Student: Which surface of the target, a PIN domain-containing protein from candidate-phyla bacteria, does this antibody Fv cover?

Target: MRIIIDTSVLIRYFTRDDKVKAEKAKLLLETGKELVIPDAVFPEIEYVLIKTSKASRPEIVKAFKFLTSLHNVSLTKQAREAISIFEKSKLDMADCIIAAYSRKDSLASFDRELLAIKDINPFWQ

Starting antibody: VH: EVQLVQSGAEVKKPGESLKISCKGSGYTFTDYYIGWVRQMPGKGLEWMGIIDPDDSSARYSPSFQGQVTISADKSITTAYLQWSSLKASDTAMYYCARIRTISTNLYWGQGTLVTVSS VL: DIVMTQTPLSSPVTLGQPASISCRSSQSLLLLKTDTFLSWLQQRPGQPPRLLIYDLSKRASGVPDRFSGSGAGTDFTLKISRVEAEDVGVYYCMQGFLGPYTFGGGTKVEIK

Structure prediction before any mutation:
């Protein structure tokens, strides 16, 4: 059975700000057969962990890597690439996902930092 | 009662193929992963890889990628570890272990001794 | 790969006395506010490994309370409060945080 995991489940697990919900989230991660994390969840996790837990970038990278290491968790190819870009850059996770989706295409953007990522092909100019 | 029963000891020559088995019983086989662990003579433990027996998807530790094949047959609740061409350096004890995604509820088979010598 | 380093290699102990085994990881096994993904295994002579401690300090089912795990970040300890004859064997720490899972080199506990 495929189960889609939203941000709130992962935040309860990472922060343990509600012990009952954190234990439910932990059990789901331990026992679920096919768990899917949509791309949008990653920028949301980044935002919440910074705002509520004052997490450092290395701590957020560890959280993302932990999720990619779980045997029962599925991510898109773009989400996996975006996590790698996130680890190696100073970009936020949303920009990393955009970069991952534009890997072999042209990127239309006014954001100079995003356009400066290696192997990006700007649409304009 | 949960049991992981592994196939018997093997004595082989270099270049021969081998497939050893791990039969699970006393639990719902497809609810857990099966991992394989190598222990070379007088040495410690090494993770080789892991399989989800429900869909046969396997992941390997980097040093074992391309060296062995991990498979499962859920209809007979059995996982397998397989070599196409054995080397003397494959001489070791091989354990299967029942696991979940986090290293809790770990349960070990009795081991299979594989000896590869000329 | 996360490297797990155990000390000592051998721990000869008088029956009834405590034993202490150390393990160090090359990076922290703590994930924010969650558990620490450190386990301890026991391998008695001629036997397969057996889970003793999971999530840093939680005893597995059937493990006597003379076994305890503790630590912080990258430094971990298994203690046996009073060593019994059946505690002879090799003890391994294991990280279950990031794949591939990795083990310490082992510590042999023996009666002197």
């Amino acid at each position: 059975m495929r189960i889609i995991i939203d941000t709130s489940v992962l935040i309860r697990y990472f922060t343990r700000d509600d012990k009952v919900k954190a234990e439910k989230a932990k059990l789901l991660l331990e026992t679920g057969k096919e768990l899917v994390i949509p791309d949008a969840v990653f920028p949301e996790i980044e935002y919440v962990l910074i705002k509520t837990s004052k997490a450092s970038r290395p701590e957020i990278v560890k959280a993302f890597k932990f999720l990619t290491s779980l045997h029962n968790v599925s991510l898109t190819k773009q989400a996996r690439e975006a996590i790698s870009i996130f680890e190696k850059s100073k970009l936020d996770m949303a920009d990393c996902i955009i970069a991952a989706y534009s890997r072999k295409d042209s990127l239309a953007s006014f954001d100079r930092e995003l356009l400066a990522i290696k192997d990006i092909n700007p649409f304009w100019q | 009662e949960v049991q992981l029963v592994q196939s018997g000891a093997e004595v082989k020559k270099p270049g021969e193929s081998l497939k050893i088995s791990c039969k699970g019983s006393g639990y719902t086989f497809t609810d857990y992963y099966i991992g394989w662990v190598r222990q070379m003579p007088g040495k410690g433990l090494e993770w080789m890889g892991i399989i989800d027996p429900d869909d046969s998807s396997a992941r390997y530790s980097p040093s074992f990628q391309g060296q062995v094949t991990i498979s499962a047959d859920k209809s007979i609740t059995t996982a397998y570890l397989q070599w196409s061409s054995l080397k003397a350096s494959d001489t070791a004890m091989y354990y299967c272990a029942r696991i979940r995604t986090i290293s809790t509820n770990l349960y070990w088979g009795q081991g299979t001794l594989v000896t590869v010598s000329s | 790969d996360i490297v797990m380093t155990q000390t000592p290699l051998s721990s000869p102990v008088t029956l009834g006395q405590p034993a202490s085994i150390s393990c160090r990881s090359s990076q922290s096994l703590l994930l924010l506010k969650t558990d620490t993904f450190l386990s301890w295994l026991q391998q008695r002579p001629g036997q397969p490994p057996r889970l003793l401690i999971y999530d840093l300090s939680k005893r597995a089912s059937g493990v006597p309370d003379r076994f305890s795990g503790s630590g912080a970040g990258t430094d971990f300890t298994l203690k046996i409060s009073r060593v019994e004859a059946e505690d002879v064997g090799v003890y391994y720490c294991m990280q279950g945080f990031l794949g591939p899972y990795t083990f310490g080199g082992g510590t042999k506990v023996e009666i002197k």

Tutor: A mostly helical face, with aromatic Tyr13, Phe14 and Phe66, charged Lys26 and Lys62, and loops carrying Lys33 and His71. Nothing here is measured; structures and binding effects are all model predictions. Antibody residues are labelled heavy-chain or light-chain and numbered sequentially along each chain; the rest are the target's. Each variant is compared with the template, the best design so far.

Student: Does swapping heavy-chain Arg59 to Lys and heavy-chain Arg100 to Asp strengthen binding?

Tutor: No, predicted binding weakens. The first arginine, in CDR-H2, lies against His71 and hydrogen-bonds to its backbone; the second, in CDR-H3, touches Thr31. Neither replacement keeps a steady contact, so either could be responsible.

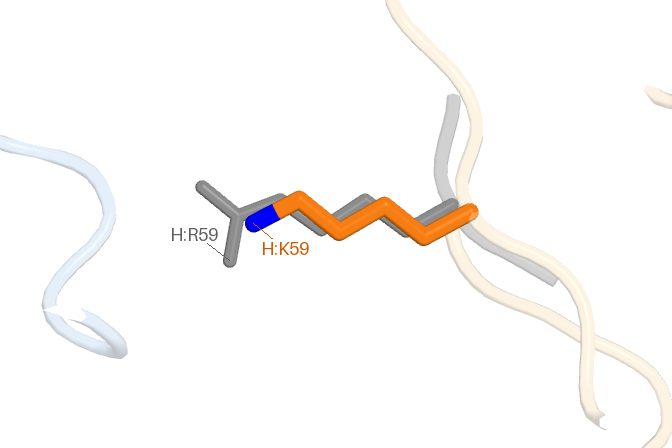
Heavy-chain Arg59 to Lys is overlaid, old side chain gray and new orange, with no target residue (otherwise blue) close enough to draw. The close-ups each come from a single predicted structure, whose polar contacts are dashed; only those that persist from model to model count as bonds in the text.

Student: Is light-chain Leu31 to Lys better or worse?

Tutor: Far worse, by prediction. This CDR-L1 leucine nestles among Phe14, Lys62, Ala63 and Phe66. A charge probably suits that greasy patch poorly, though the variant cannot be placed reliably on the target.

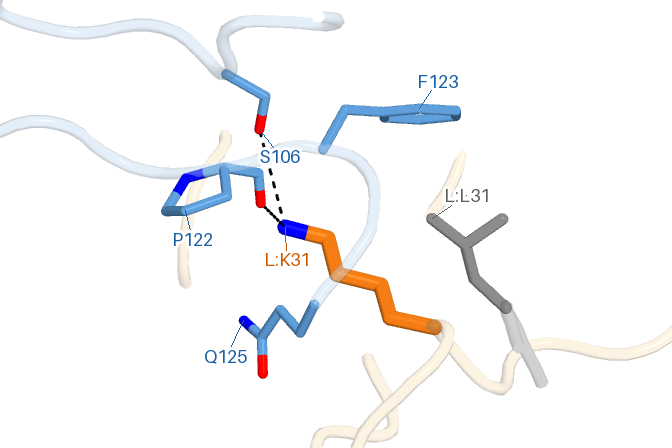
Light-chain Leu31 to Lys is overlaid on the new pose, with target Ser106, Pro122, Phe123 and Gln125.

Student: True or false: light-chain Leu30 to Gln with light-chain Asp35 to Trp outperforms the template.

Tutor: False, it is predicted to underperform. In CDR-L1, the first position loses its backbone hydrogen bond to Lys62, and the second its salt bridge to Lys26. Tryptophan reaches Tyr13, Arg16 and Lys26, apparently without compensating.

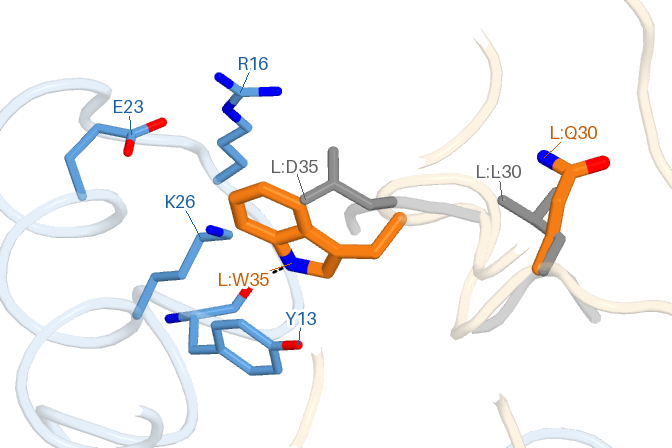
Light-chain Asp35 to Trp and Leu30 to Gln appear with target Tyr13, Arg16, Glu23 and Lys26.

Student: Does the light-chain Gly99 to Ser variant bind less or more avidly?

Tutor: More avidly, in the model, and it becomes the template. This CDR-L3 serine only grazes Ser69 and His71, but neighboring light-chain Leu98 now meets Phe66. Replacing flexible glycine may steady the loop.

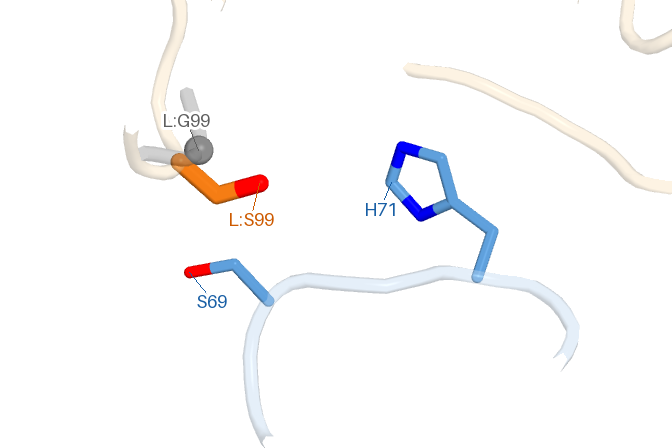
Light-chain Gly99 to Ser appears with target Ser69 and His71.

Student: What happens with heavy-chain Ile102 to Leu plus light-chain Phe97 to Leu?

Tutor: Predicted binding increases, and both swaps carry forward. The CDR-H3 leucine retains Tyr13, Lys26, Leu29, Glu30 and Phe66 as partners; the CDR-L3 leucine retains Lys62 and Phe66. These unchanged contacts don't explain the gain.

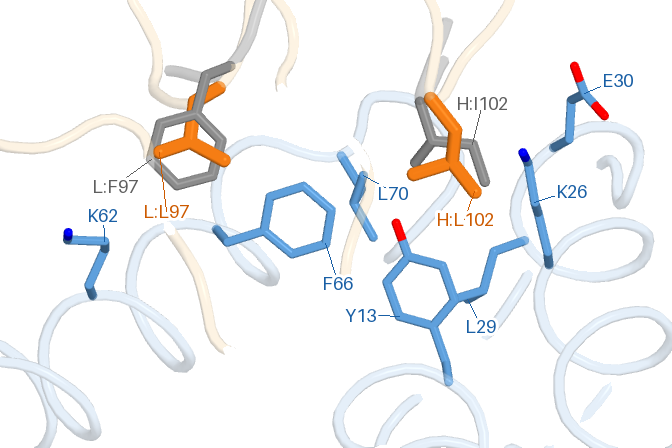
Heavy-chain Ile102 to Leu and light-chain Phe97 to Leu appear with target residues including Leu29, Lys62 and Phe66.

Student: Assume heavy-chain Ile99 to Asp and light-chain Leu32 to Val. Is binding predicted to drop?

Tutor: No, it's predicted to rise, and both join the template. The CDR-H3 position has no steady target contact either way, while the smaller valine still touches Phe14 and Leu49. Elsewhere, heavy-chain Asp54 gains a salt bridge to target Lys33, and heavy-chain Arg59 another hydrogen bond to His71. The benefit may be indirect, and neither swap can take sole credit.

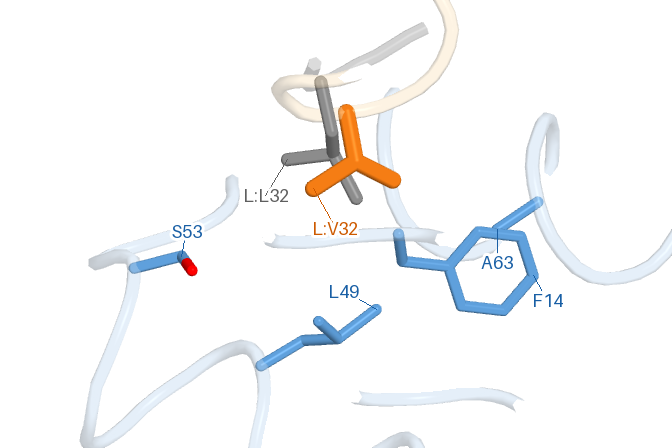
Light-chain Leu32 to Val appears with target Phe14, Leu49, Ser53 and Ala63.

Student: Does heavy-chain Asp31 to Tyr with light-chain Ser28 to Glu tighten the hold?

Tutor: No, computed binding is much weaker. The CDR-H1 position still just brushes target Lys33, and the CDR-L1 backbone still bonds to Lys62. Contacts elsewhere come and go, leaving no clear cause.

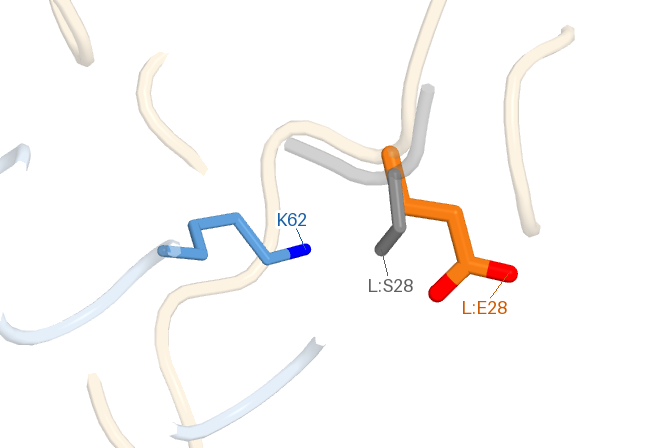
Light-chain Ser28 to Glu appears with target Lys62.

Student: Better or worse: heavy-chain Arg100 to Gln with light-chain Leu97 to Asn?

Tutor: Much worse, the model predicts. Glutamine drops the arginine's contact with Glu30. Asparagine merely skims Phe66 and Ser69, whereas leucine rests against Lys62 and Phe66; a small polar group probably covers that ring poorly.

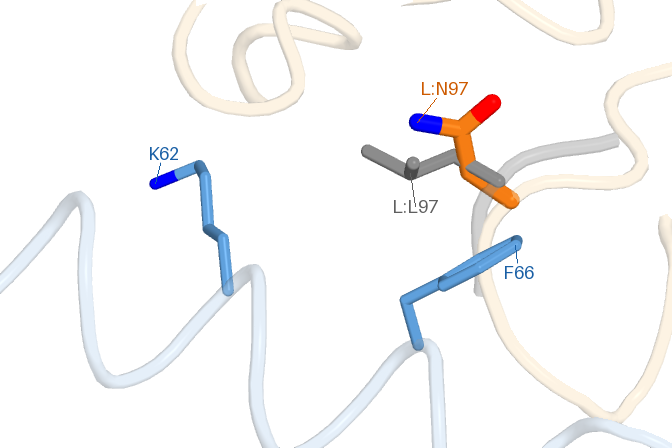
Light-chain Leu97 to Asn appears with target Lys62 and Phe66.

Student: True or false: heavy-chain Asp54 to Asn with heavy-chain Leu102 to Glu beats the template.

Tutor: False, predicted binding falls far short. Neutral asparagine in CDR-H2 forfeits the salt bridge to target Lys33. Glutamate trades the leucine's Leu29, Glu30 and Phe66 for Leu70 and His71, perhaps because a hydrophobic site beside Glu30 disfavors negative charge.

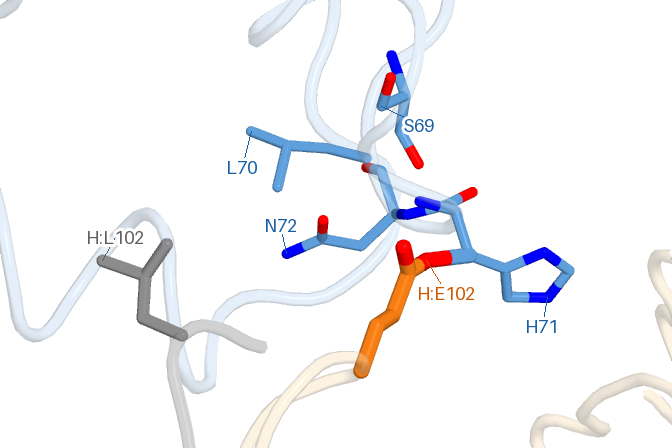
Heavy-chain Leu102 to Glu is overlaid on the new pose, with target Ser69, Leu70, His71 and Asn72.

Student: With heavy-chain Arg100 to Asn alone, is binding less or more avid?

Tutor: Less avid, by prediction. The shorter side chain hardly reaches Glu30, and CDR-H2 loses a salt bridge to target Lys33 and hydrogen bonds to His71. Arginine's length and charge plausibly both help.

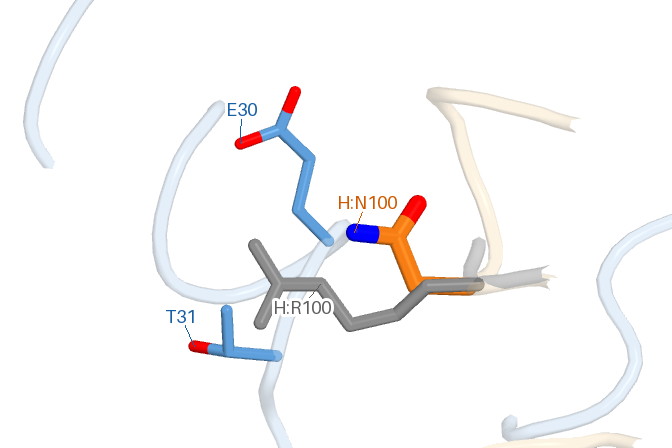
Heavy-chain Arg100 to Asn appears with target Glu30 and Thr31.

Student: What follows from light-chain Thr34 to Ile with light-chain Ser99 to Gly?

Tutor: Modelled binding decreases. In the template, this CDR-L1 threonine hydrogen-bonds to Arg16 and the backbones of Tyr13 and Phe14; isoleucine, lacking a hydroxyl, only leans on Arg16. Glycine undoes the earlier favorable swap and loses a backbone hydrogen bond that serine now makes to Ser69.

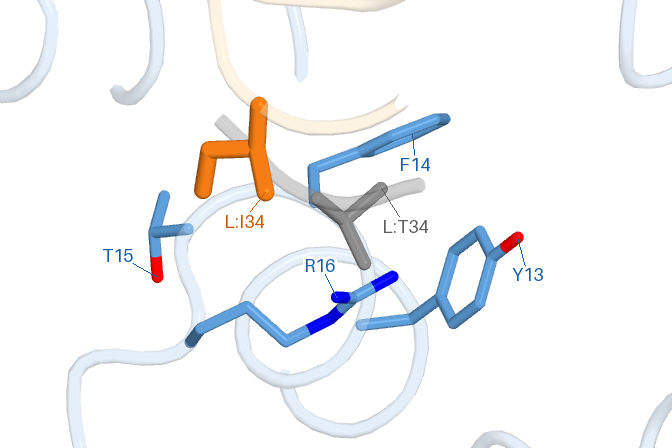
Light-chain Thr34 to Ile appears with target Tyr13, Phe14, Thr15 and Arg16.

Student: Assume light-chain Lys33 to Pro. Is binding expected to drop?

Tutor: Yes, it's predicted to drop sharply. The lysine touches Thr15 and Ser53 and bonds backbone to backbone with Phe14. Proline only grazes Arg16; its missing amide hydrogen and rigid ring probably disrupt this stretch of CDR-L1.

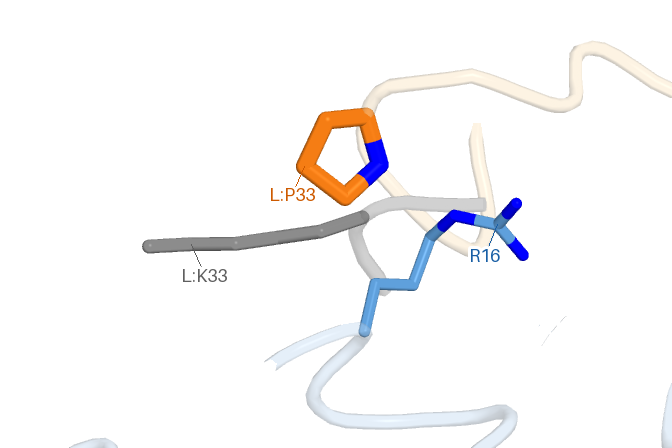
Light-chain Lys33 to Pro is overlaid on the new pose, with target Arg16.

Student: Does heavy-chain Asp54 to Phe with heavy-chain Thr101 to Pro strengthen binding?

Tutor: No, predicted binding weakens greatly. Phenylalanine touches target Lys33 but cannot pair with its charge. The CDR-H3 threonine contacts Leu29, Glu30 and Leu70 and hydrogen-bonds to Asn72; proline keeps only Glu30. Either loss could matter.

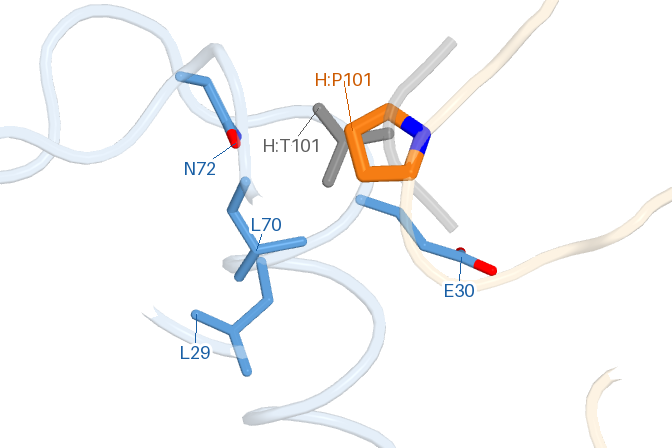
Heavy-chain Thr101 to Pro appears with target Leu29, Glu30, Leu70 and Asn72.

Student: Does light-chain Leu31 to Met leave binding better or worse?

Tutor: Far worse, in the model. Methionine keeps Phe14, Ala63 and Phe66 but loses Tyr13, and some polar bonds disappear elsewhere. With lysine also faring badly here, the site seems to need leucine's branched shape as well as its hydrophobicity.

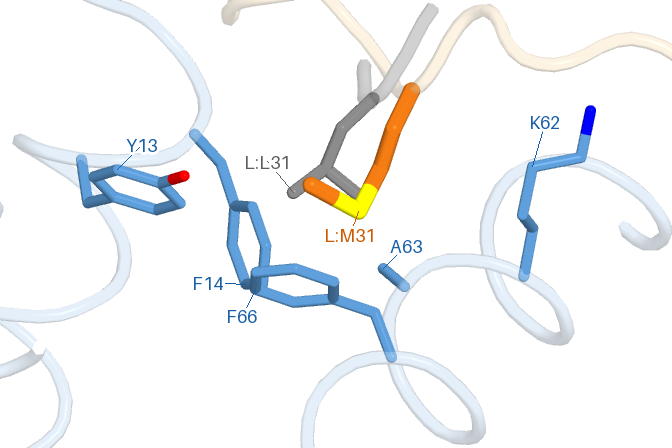
Light-chain Leu31 to Met appears with target Tyr13, Phe14, Lys62, Ala63 and Phe66.

Student: True or false: light-chain Val32 to Gln with light-chain Leu98 to Asp outperforms the template.

Tutor: False, it is predicted to underperform badly. Valine covers Phe14 and Leu49, and leucine Lys65 and Phe66. Polar replacements probably spoil that packing, but the variant's pose is too uncertain to assign contacts.

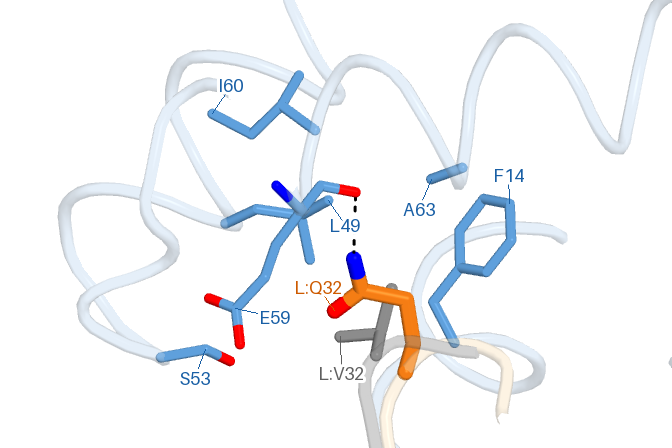
Light-chain Val32 to Gln appears with target residues including Phe14, Leu49 and Ala63.

Student: Is binding less or more avid with heavy-chain Ile50 to Thr and light-chain Leu97 to Tyr?

Tutor: Much less avid, as computed. The CDR-H2 threonine still touches His71, and tyrosine keeps Lys62 and Phe66, even adding a hydrogen bond to the Lys62 backbone. Those contacts don't explain the drop, though heavy-chain Arg59 loses bonds to Thr68 and His71.

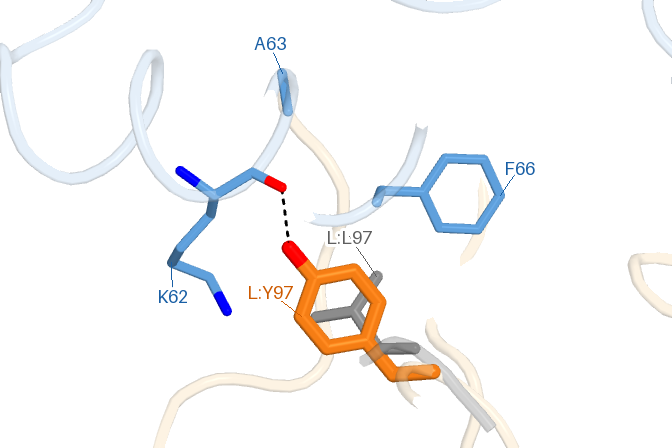
Light-chain Leu97 to Tyr appears with target Lys62, Ala63 and Phe66.

Student: Which design ranks best overall?

Tutor: The one combining heavy-chain Ile99 to Asp and Ile102 to Leu with light-chain Leu32 to Val, Phe97 to Leu and Gly99 to Ser. It has a confidently modelled interface and is predicted to bind far better than the start.

Its sequence: VH: EVQLVQSGAEVKKPGESLKISCKGSGYTFTDYYIGWVRQMPGKGLEWMGIIDPDDSSARYSPSFQGQVTISADKSITTAYLQWSSLKASDTAMYYCARDRTLSTNLYWGQGTLVTVSS VL: DIVMTQTPLSSPVTLGQPASISCRSSQSLLLVKTDTFLSWLQQRPGQPPRLLIYDLSKRASGVPDRFSGSGAGTDFTLKISRVEAEDVGVYYCMQGLLSPYTFGGGTKVEIK

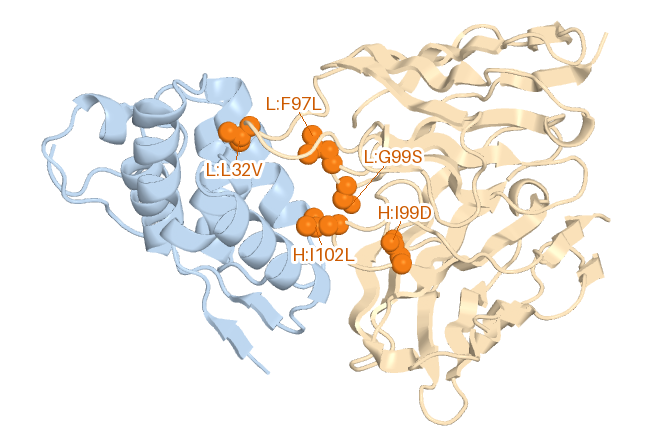
The whole complex shows the target pale blue and the antibody pale orange, with side chains that differ from the start as orange spheres.

Student: So what does this target want from a binder?

Tutor: The predictions favor branched aliphatic side chains over Phe14 and Phe66: light-chain Leu31, Val32, Leu97 and Leu98, and heavy-chain Leu102. Around them, they favor complementary charges, with heavy-chain Asp52 and Asp54 facing target Lys33, light-chain Asp35 and Asp55 facing target Lys26, and heavy-chain Arg100 beside target Glu30. Hydrogen bonds come from heavy-chain Arg59 and small polar residues: heavy-chain Thr101 and light-chain Thr34 and Ser99.

They disfavor polar or charged groups at the hydrophobic positions, removing salt bridges, and proline in the contacting loops. Much of that rests on paired swaps. The clearest evidence, from single swaps, favors keeping heavy-chain Arg100 and light-chain Leu31 and Ser99, and avoiding proline at light-chain position 33.